# Nanobody edits at a helix and strand surface of a cyanobacterial glutaredoxin

The nanobody described here covers a mixed surface on a glutaredoxin family protein from Cyanophyceae: a short helix with exposed nonpolar side chains, a loop bearing tyrosine and glutamate, and the neighbouring strands. All structures and effects on binding are computed, and none is measured.

Target sequence: MKLILYTKPGCHLCEGLQEKLEQIQNDPESSCKFDLELRDITTREEWFLAYEYEVPVLFAAEETTTNGSKRQAEKPIPRPSPRIGVKKLEQMLQQYL

Starting nanobody: QVQLVESGGGLVQAGGSLRLSCAASGSISSLYKMGWYRQAPGKQRELVAVIKSDGSTKYADSVEGRSTISSDNAKNTVYLQLSSLKPEDTAVYYCNALERLTTEYPRFRPYWGQGTQVTVSS

The predicted pose of the binder on its target:
Amino acid sequence: MKLILYTKPGCHLCEGLQEKLEQIQNDPESSCKFDLELRDITTREEWFLAYEYEVPVLFAAEETTTNGSKRQAEKPIPRPSPRIGVKKLEQMLQQYL
Amino acid sequence: QVQLVESGGGLVQAGGSLRLSCAASGSISSLYKMGWYRQAPGKQRELVAVIKSDGSTKYADSVEGRSTISSDNAKNTVYLQLSSLKPEDTAVYYCNALERLTTEYPRFRPYWGQGTQVTVSS
Repeated sequence: MKLILYTKPGCHLCEGLQEKLEQIQNDPESSCKFDLELRDITTREEWFLAYEYEVPVLFAAEETTTNGSKRQAEKPIPRPSPRIGVKKLEQMLQQYL
Repeated sequence: QVQLVESGGGLVQAGGSLRLSCAASGSISSLYKMGWYRQAPGKQRELVAVIKSDGSTKYADSVEGRSTISSDNAKNTVYLQLSSLKPEDTAVYYCNALERLTTEYPRFRPYWGQGTQVTVSS
């Protein structure tokens, strides 16, 4: 499973969410197993136009195979409160992973 | 193939109002959002207002309280009402549309209009 985080430089809310996601990812006791992909919206115009005033934006991605081709299905994850605790965030993520 | 056509720009007195229109010609199969950006001489292009297909809106701080974005879905047209205009609102105003290409993952195609000049005299 992969998590995709849309972010931009200078976004403090994005940094806070990333830190919590990394804590979950690095916790050997966690049942949430995922790779974290960061997408800097300033590197692609389509991401910038879509998310400039919405970052941080989080998706759960799962890879599917169709006729030998790999596809990535992306399910939006609601933005957690900036004050969410790591344990609550982990519980929320389990609904999408 | 989509073309965006802006109208409604022009010269106005400070304190006045303008209504900008942007009509999309052609077919946008899945519209994610439309909006307005502006660029003053010597400055970077900046957001003015956007409206998403679900009706939600966002305004730049510089125009919040003095602007209203709305859409007419039947005409594929978006409007920007600007009021209490100031000389610093002088800029070329660009319409933008963002088409969603797939439902499985976020992939978008931007469209831009050619711009309409707004000039606010003191």

Numbering is sequential along each chain and follows no antibody scheme. Residues belong to the nanobody unless marked as the target's. Each step edits the template, meaning the best design so far, and only beneficial steps are carried forward.

## CDR3 and the target helix

Step 1 changes T to E at position 103, a CDR3 site with no stable target contact. The edit is predicted to be beneficial and enters the template. E103 makes no lasting contact either, but R107 gains a salt bridge to target E46, suggesting an indirect effect on the loop's conformation.

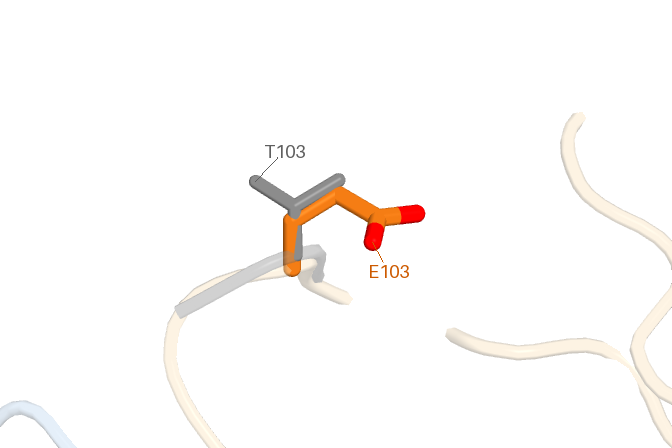
T to E at position 103, with the old side chain gray and the new one orange; target residues, blue in other close-ups, are too distant to appear. In every panel, a dashed line is a polar contact in that particular model; some don't hold up in repeat predictions, and the text doesn't count them.

Step 2 changes F to I at position 108. The phenylalanine lies against target E46, A50 and Y51, and its backbone hydrogen bonds to that glutamate. The edit is predicted to be deleterious. Isoleucine reaches only target E46, and the pose shifts. K33 gains a salt bridge to target E54, but Y32 leaves target A50 and E104 loses its bonds to target R71 and E74. In this template, the smaller side chain may seat CDR3 less well.

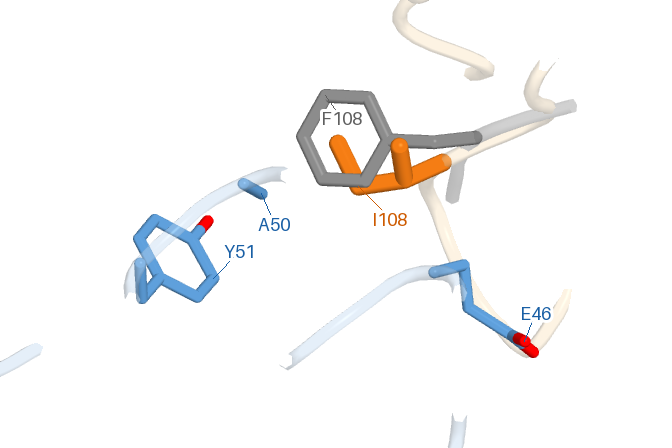
F to I at position 108, beside target E46, A50 and Y51.

Step 3 repeats F to I at position 108, adding Y to F at position 32 and E to L at position 104. Y32, in CDR1, rests on target A50, while E104 forms a salt bridge with target R71 and a backbone hydrogen bond with target E74. The combination is predicted to be beneficial, and all three edits are kept. In a shifted pose, F32 still meets target A50, I108 touches target E46 and Y51, and L104 only grazes the target. K33 pairs with target E54, and R100 hydrogen bonds to target Y51, although Y105 and P106 lose some packing. The effect of isoleucine at 108 may therefore depend on its neighbours, or the other edits may outweigh its cost.

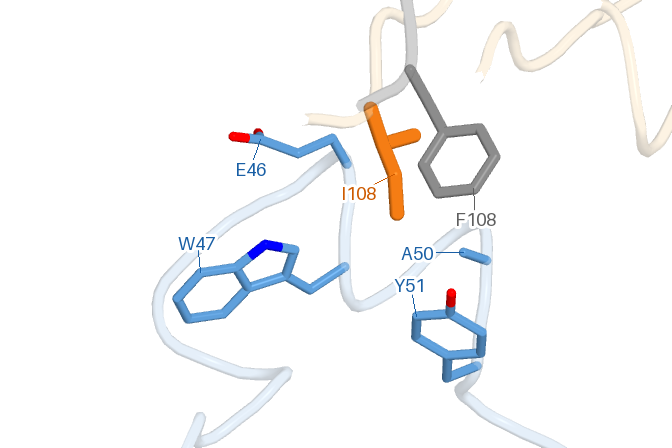
F to I at position 108, with target E46, W47, A50 and Y51.

## The helix and its adjoining loop

Step 4 changes K to R at position 52, R to K at position 100 and Y to F at position 105. K52, in CDR2, forms a salt bridge with target E54. R100 bonds to target Y51 and leans on target F59, and Y105 brushes target Q72. The set is predicted to be deleterious. R52 keeps the bridge and F105 settles against target Q72, but K100 hardly reaches its neighbours. Loss of arginine's longer reach and broad hydrogen-bonding group is a plausible cause.

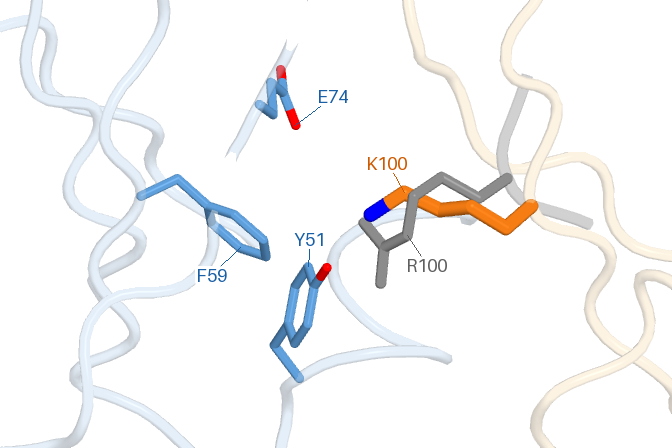
R to K at position 100, near target Y51, F59 and E74.

Step 5 combines L to Q at position 98 with L to I at position 104. L98 covers target L49 and A50, whereas L104 is peripheral. The pair is predicted to be strongly deleterious, and no reliable complex emerges. A polar amide probably suits this nonpolar patch poorly, though that edit is not tested alone.

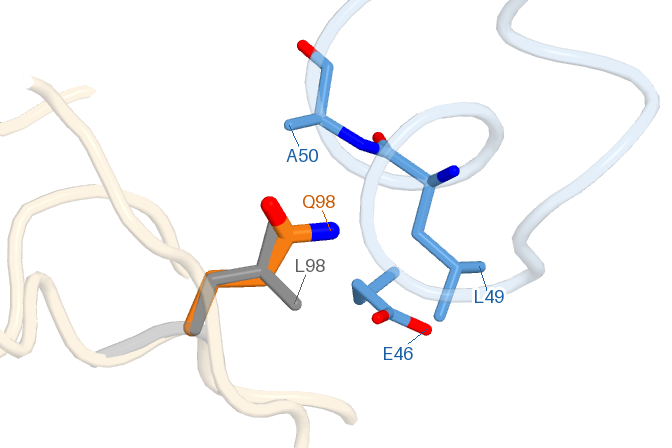
L to Q at position 98, overlaid on the template's pose beside target E46, L49 and A50.

Step 6 changes K to R at position 33. This CDR1 lysine hydrogen bonds to the backbone of target L49 and A50 and pairs with target E54. Although it conserves charge, the edit is predicted to be strongly deleterious. The nanobody can no longer be placed with confidence, suggesting that the end of the helix accommodates a compact ammonium group better than a wide guanidinium.

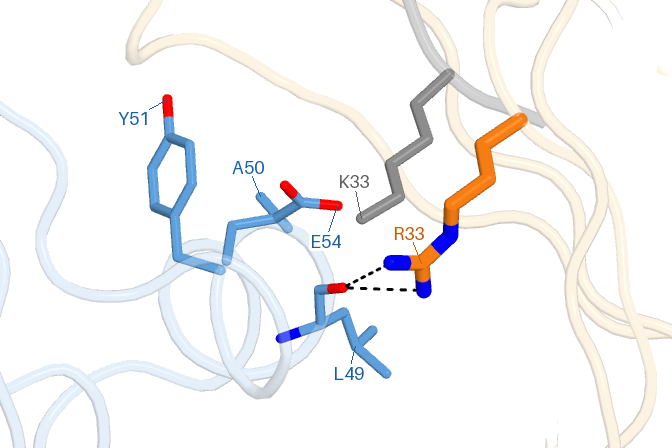
K to R at position 33, with target L49, A50, Y51 and E54.

Step 7 changes N to I at position 96, P to L at position 106 and P to R at position 110. N96 skims target L49, P106 contacts target Q72 and E74, and P110 contacts target E46. Together the edits are predicted to be strongly deleterious. The binding mode becomes uncertain, perhaps because removing both prolines loosens CDR3.

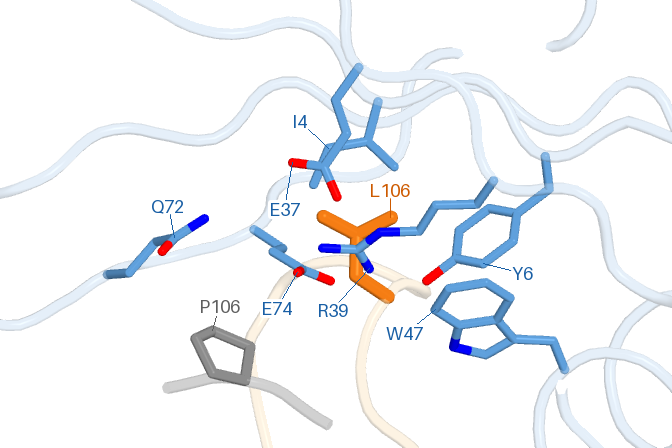
P to L at position 106, overlaid on the template's pose near target residues including Y6, W47, Q72 and E74.

Step 8 pairs L to P at position 98, over target L49 and A50, with Y to R at position 105, which lightly touches target Q72. This is predicted to be strongly deleterious and yields no dependable pose. Proline may both remove leucine's packing and distort the base of CDR3.

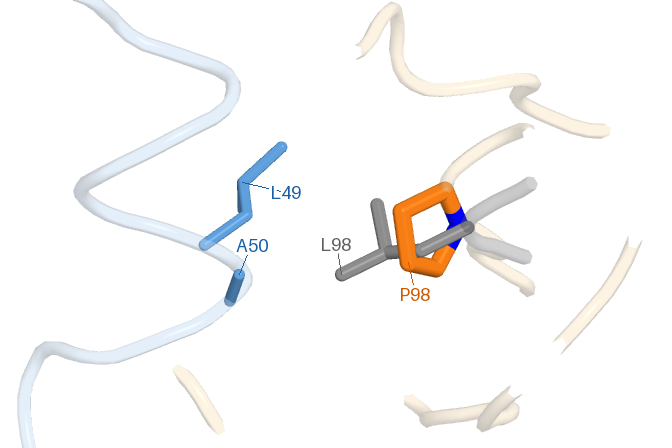
L to P at position 98, overlaid on the template's pose beside target L49 and A50.

Step 9 changes K to I at position 33 and I to N at position 108. K33 bonds to target L49, A50 and E54, and I108 sits against target E46 and Y51. The result is predicted to be strongly deleterious. The nanobody adopts a different pose, with N108 bonded to the backbone of target A50 and I33 lacking a steady partner. An aliphatic side chain cannot replace lysine's polar bonds, which likely contributes.

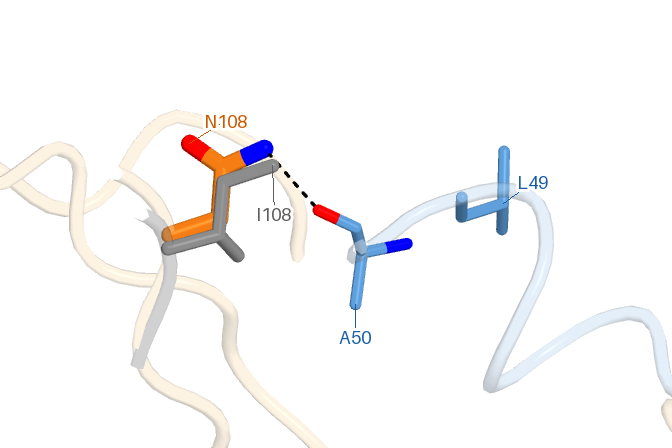
I to N at position 108, with the template overlaid on the new pose near target L49 and A50.

Step 10 changes K to W at position 58, T to A at position 102 and I to F at position 108. K58 lies on target Y53, T102 grazes target Q72, and I108 meets target E46 and Y51. These edits are predicted to be deleterious. W58 stays on target Y53, A102 has no stable contact, and F108 meets target A50. The shifted pose adds contacts at target E52 and Y53, but these apparently do not offset the bonds K33 loses to target A50 and E54.

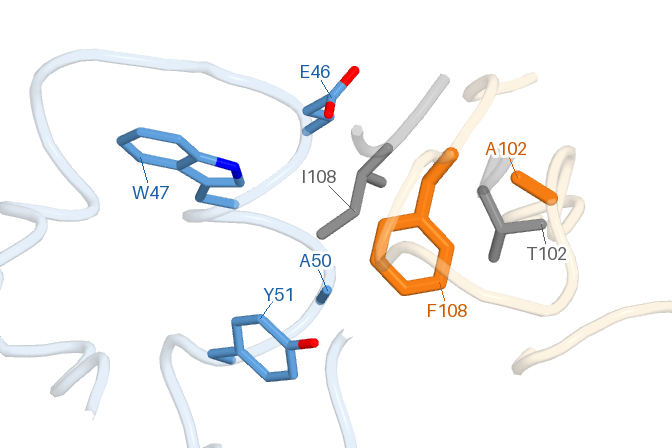
I to F at position 108 and T to A at position 102, with target E46, W47, A50 and Y51.

## The target strands and the flanking helix

Step 11 changes K to A at position 52, T to I at position 102 and E to K at position 103. K52 and E103 form salt bridges with target E54 and R71, respectively, and T102 brushes target Q72. The combination is predicted to be deleterious. A52 and I102 lack steady contacts, and K103 only skims target R71 and Q72. Losing both charge pairs is the likely cost.

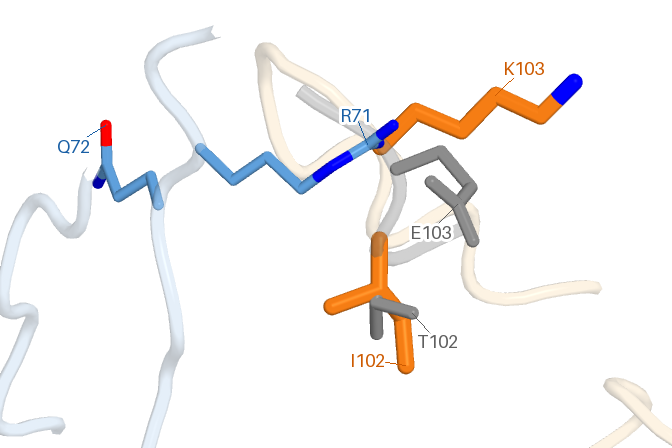
E to K at position 103 and T to I at position 102, near target R71 and Q72.

Step 12 changes T to S at position 102, at the fringe of target Q72, and R to T at position 109, which has no stable partner. The pair is predicted to be beneficial and joins the template. Neither new residue holds a contact, but E103 now lies against target E74 and K75 and bonds backbone to backbone with the former. The edits may help CDR3 align with the strand, although their own contacts do not show how.

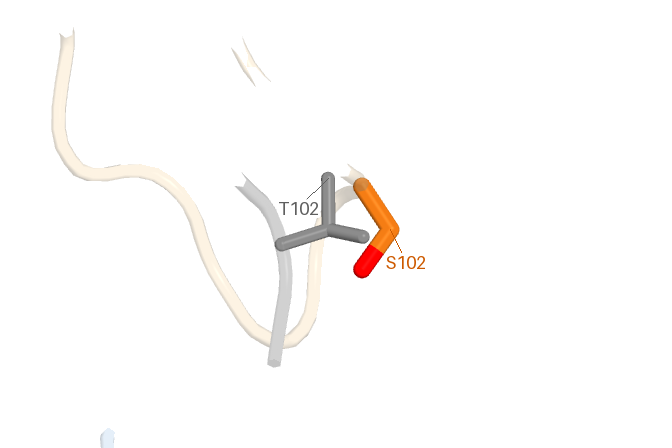
T to S at position 102, with the earlier design overlaid on the new pose and no target residue in range.

Step 13 changes L to F at position 104 and Y to V at position 105, both of which now rest on target R71. The edits are predicted to be strongly deleterious. F104 retains that contact, V105 loses it, and E103 leaves target E74 and K75. A short, branched valine may support the loop tip less well than an aromatic ring.

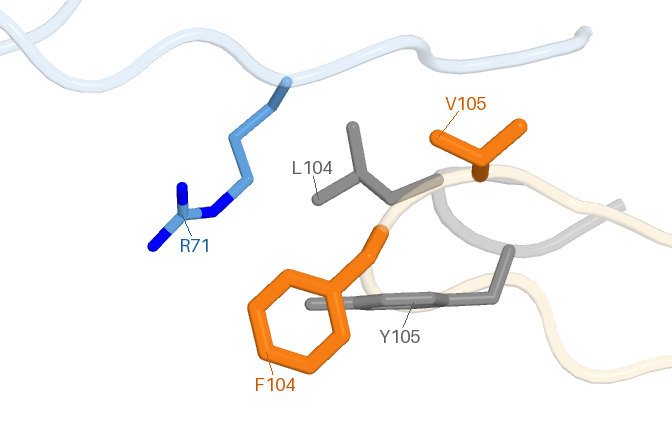
L to F at position 104 and Y to V at position 105, with the template overlaid on the new pose beside target R71.

Step 14 combines K to T at position 52, the partner of target E54, with N to D at position 96, at the edge of target L49. This is predicted to be strongly deleterious, leaving no trustworthy pose. Removing a positive charge and adding a negative one probably suits this acidic region poorly.

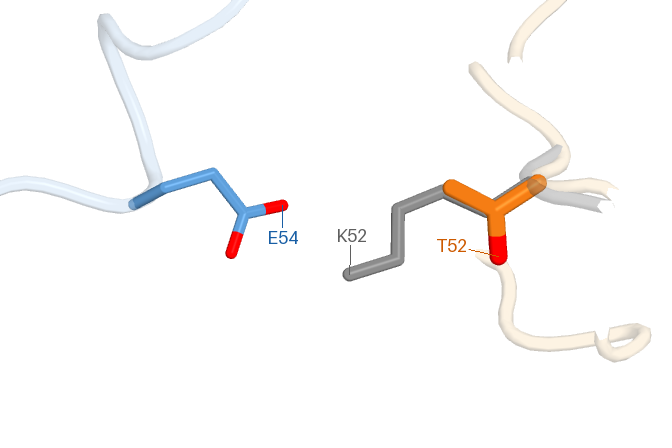
K to T at position 52, overlaid on the template's pose beside target E54.

Step 15 changes L to M at position 98, over target L49 and A50, and P to V at position 110, against target E46. The pair is predicted to be strongly deleterious. Both new residues keep those contacts, V110 also reaches target L49, and R100 gains a salt bridge to target E74. Local packing thus does not explain the outcome, but E103 loses its hold on the strand, hinting at a change in loop shape.

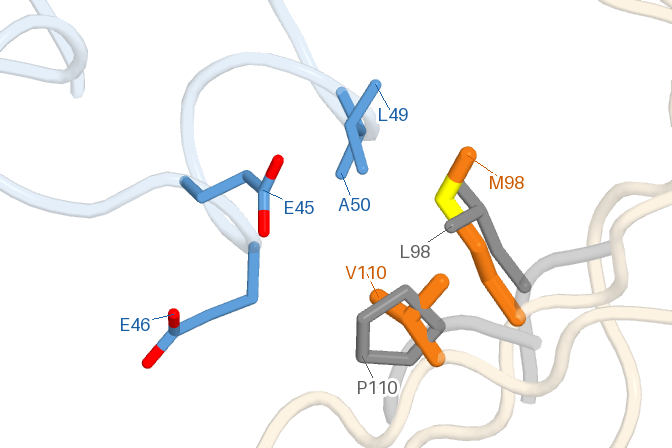
L to M at position 98 and P to V at position 110, with target E45, E46, L49 and A50.

Step 16 changes L to F at position 98, R to H at position 100 and E to Q at position 103. The old residues engage, in turn, target L49 and A50, target Y51 and F59, and target E74 and K75. The set is predicted to be strongly deleterious. No well-defined complex results, possibly because the helix and strand contacts are disturbed together.

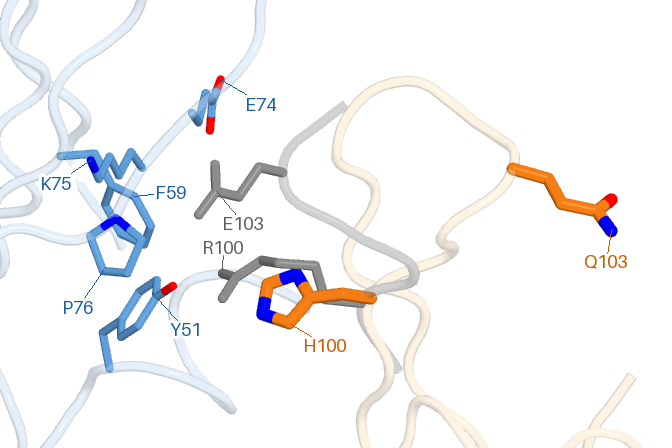
E to Q at position 103 and R to H at position 100, overlaid on the template's pose near target Y51, F59, E74, K75 and P76.

Step 17 changes R to I at position 100, P to L at position 106 and I to L at position 108. R100 meets target Y51 and F59, P106 meets target E74, and I108 meets target E46 and Y51. The result is predicted to be strongly deleterious. L106 stays on target E74 and L108 on target E46, but I100 disengages and E103 leaves the strand. New helix contacts from K33 and W112 seem insufficient to compensate.

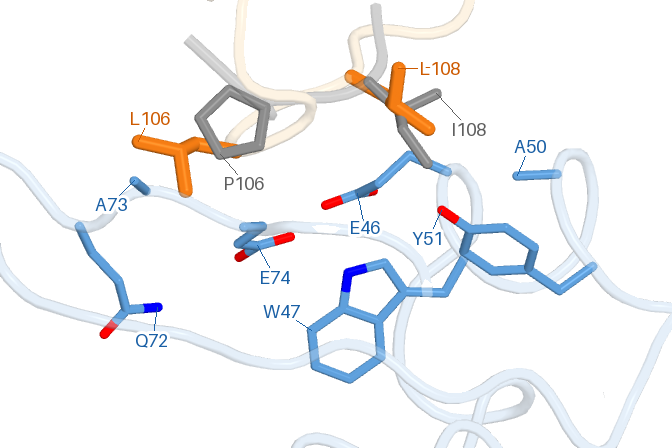
I to L at position 108 and P to L at position 106, near target residues including E46, Y51, Q72 and E74.

Step 18 changes L to E at position 104, which rests on target R71, and R to E at position 107, which by now has no steady contact. The pair is predicted to be beneficial and is retained. E104 makes a backbone hydrogen bond to target R71, E107 forms a salt bridge with the same arginine, and Y105 gains contact with target T66. A more acidic loop tip probably complements this basic side chain.

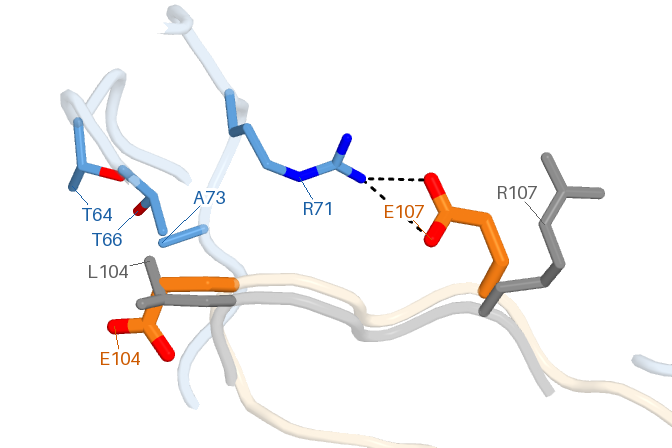
L to E at position 104 and R to E at position 107, with target T64, T66, R71 and A73.

## The whole interface

The best design comes from step 18. It differs from the start at F32, S102, E103, E107, I108 and T109, with position 104 back at its original glutamate. Its interface is modelled with confidence, and the edits together are predicted to be strongly beneficial.

Final nanobody: QVQLVESGGGLVQAGGSLRLSCAASGSISSLFKMGWYRQAPGKQRELVAVIKSDGSTKYADSVEGRSTISSDNAKNTVYLQLSSLKPEDTAVYYCNALERLSEEYPEITPYWGQGTQVTVSS

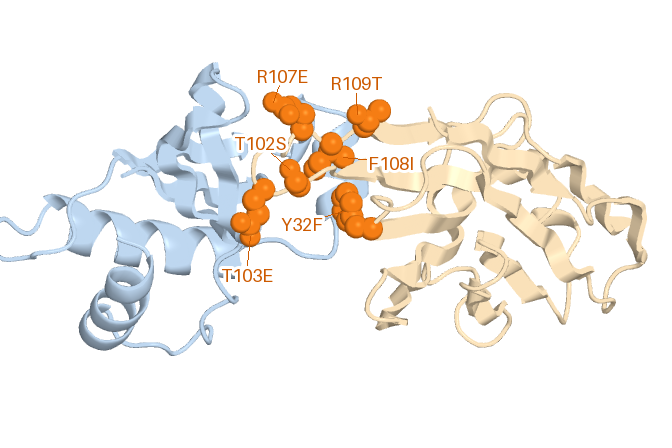
The final complex, with the target pale blue, the nanobody pale orange and side chains that differ from the start as orange spheres.

The predictions favor nonpolar cover for target L49 and A50, supplied by F32, L98 and the framework residues Y37 and W112. I108 and P110 extend this cover to target E46, while L47 and K58 lie against target Y53. Lysine is preferred at position 33, where it bonds to the helix backbone and even arginine is strongly disfavored. A positive side chain at position 52 appears to suit target E54.

Along the strands, the predictions favor a CDR3 that brings R100 and E103 to the backbone of target E74, sets an aromatic ring at position 105 against target T66 and R71, and offers that arginine an acidic partner at position 107. They argue against replacing L98, R100 or the prolines at 106 and 110, and against edits that pull E103 off the strand. Most of these preferences come from combined edits, so they are less certain than the predicted preference for K33.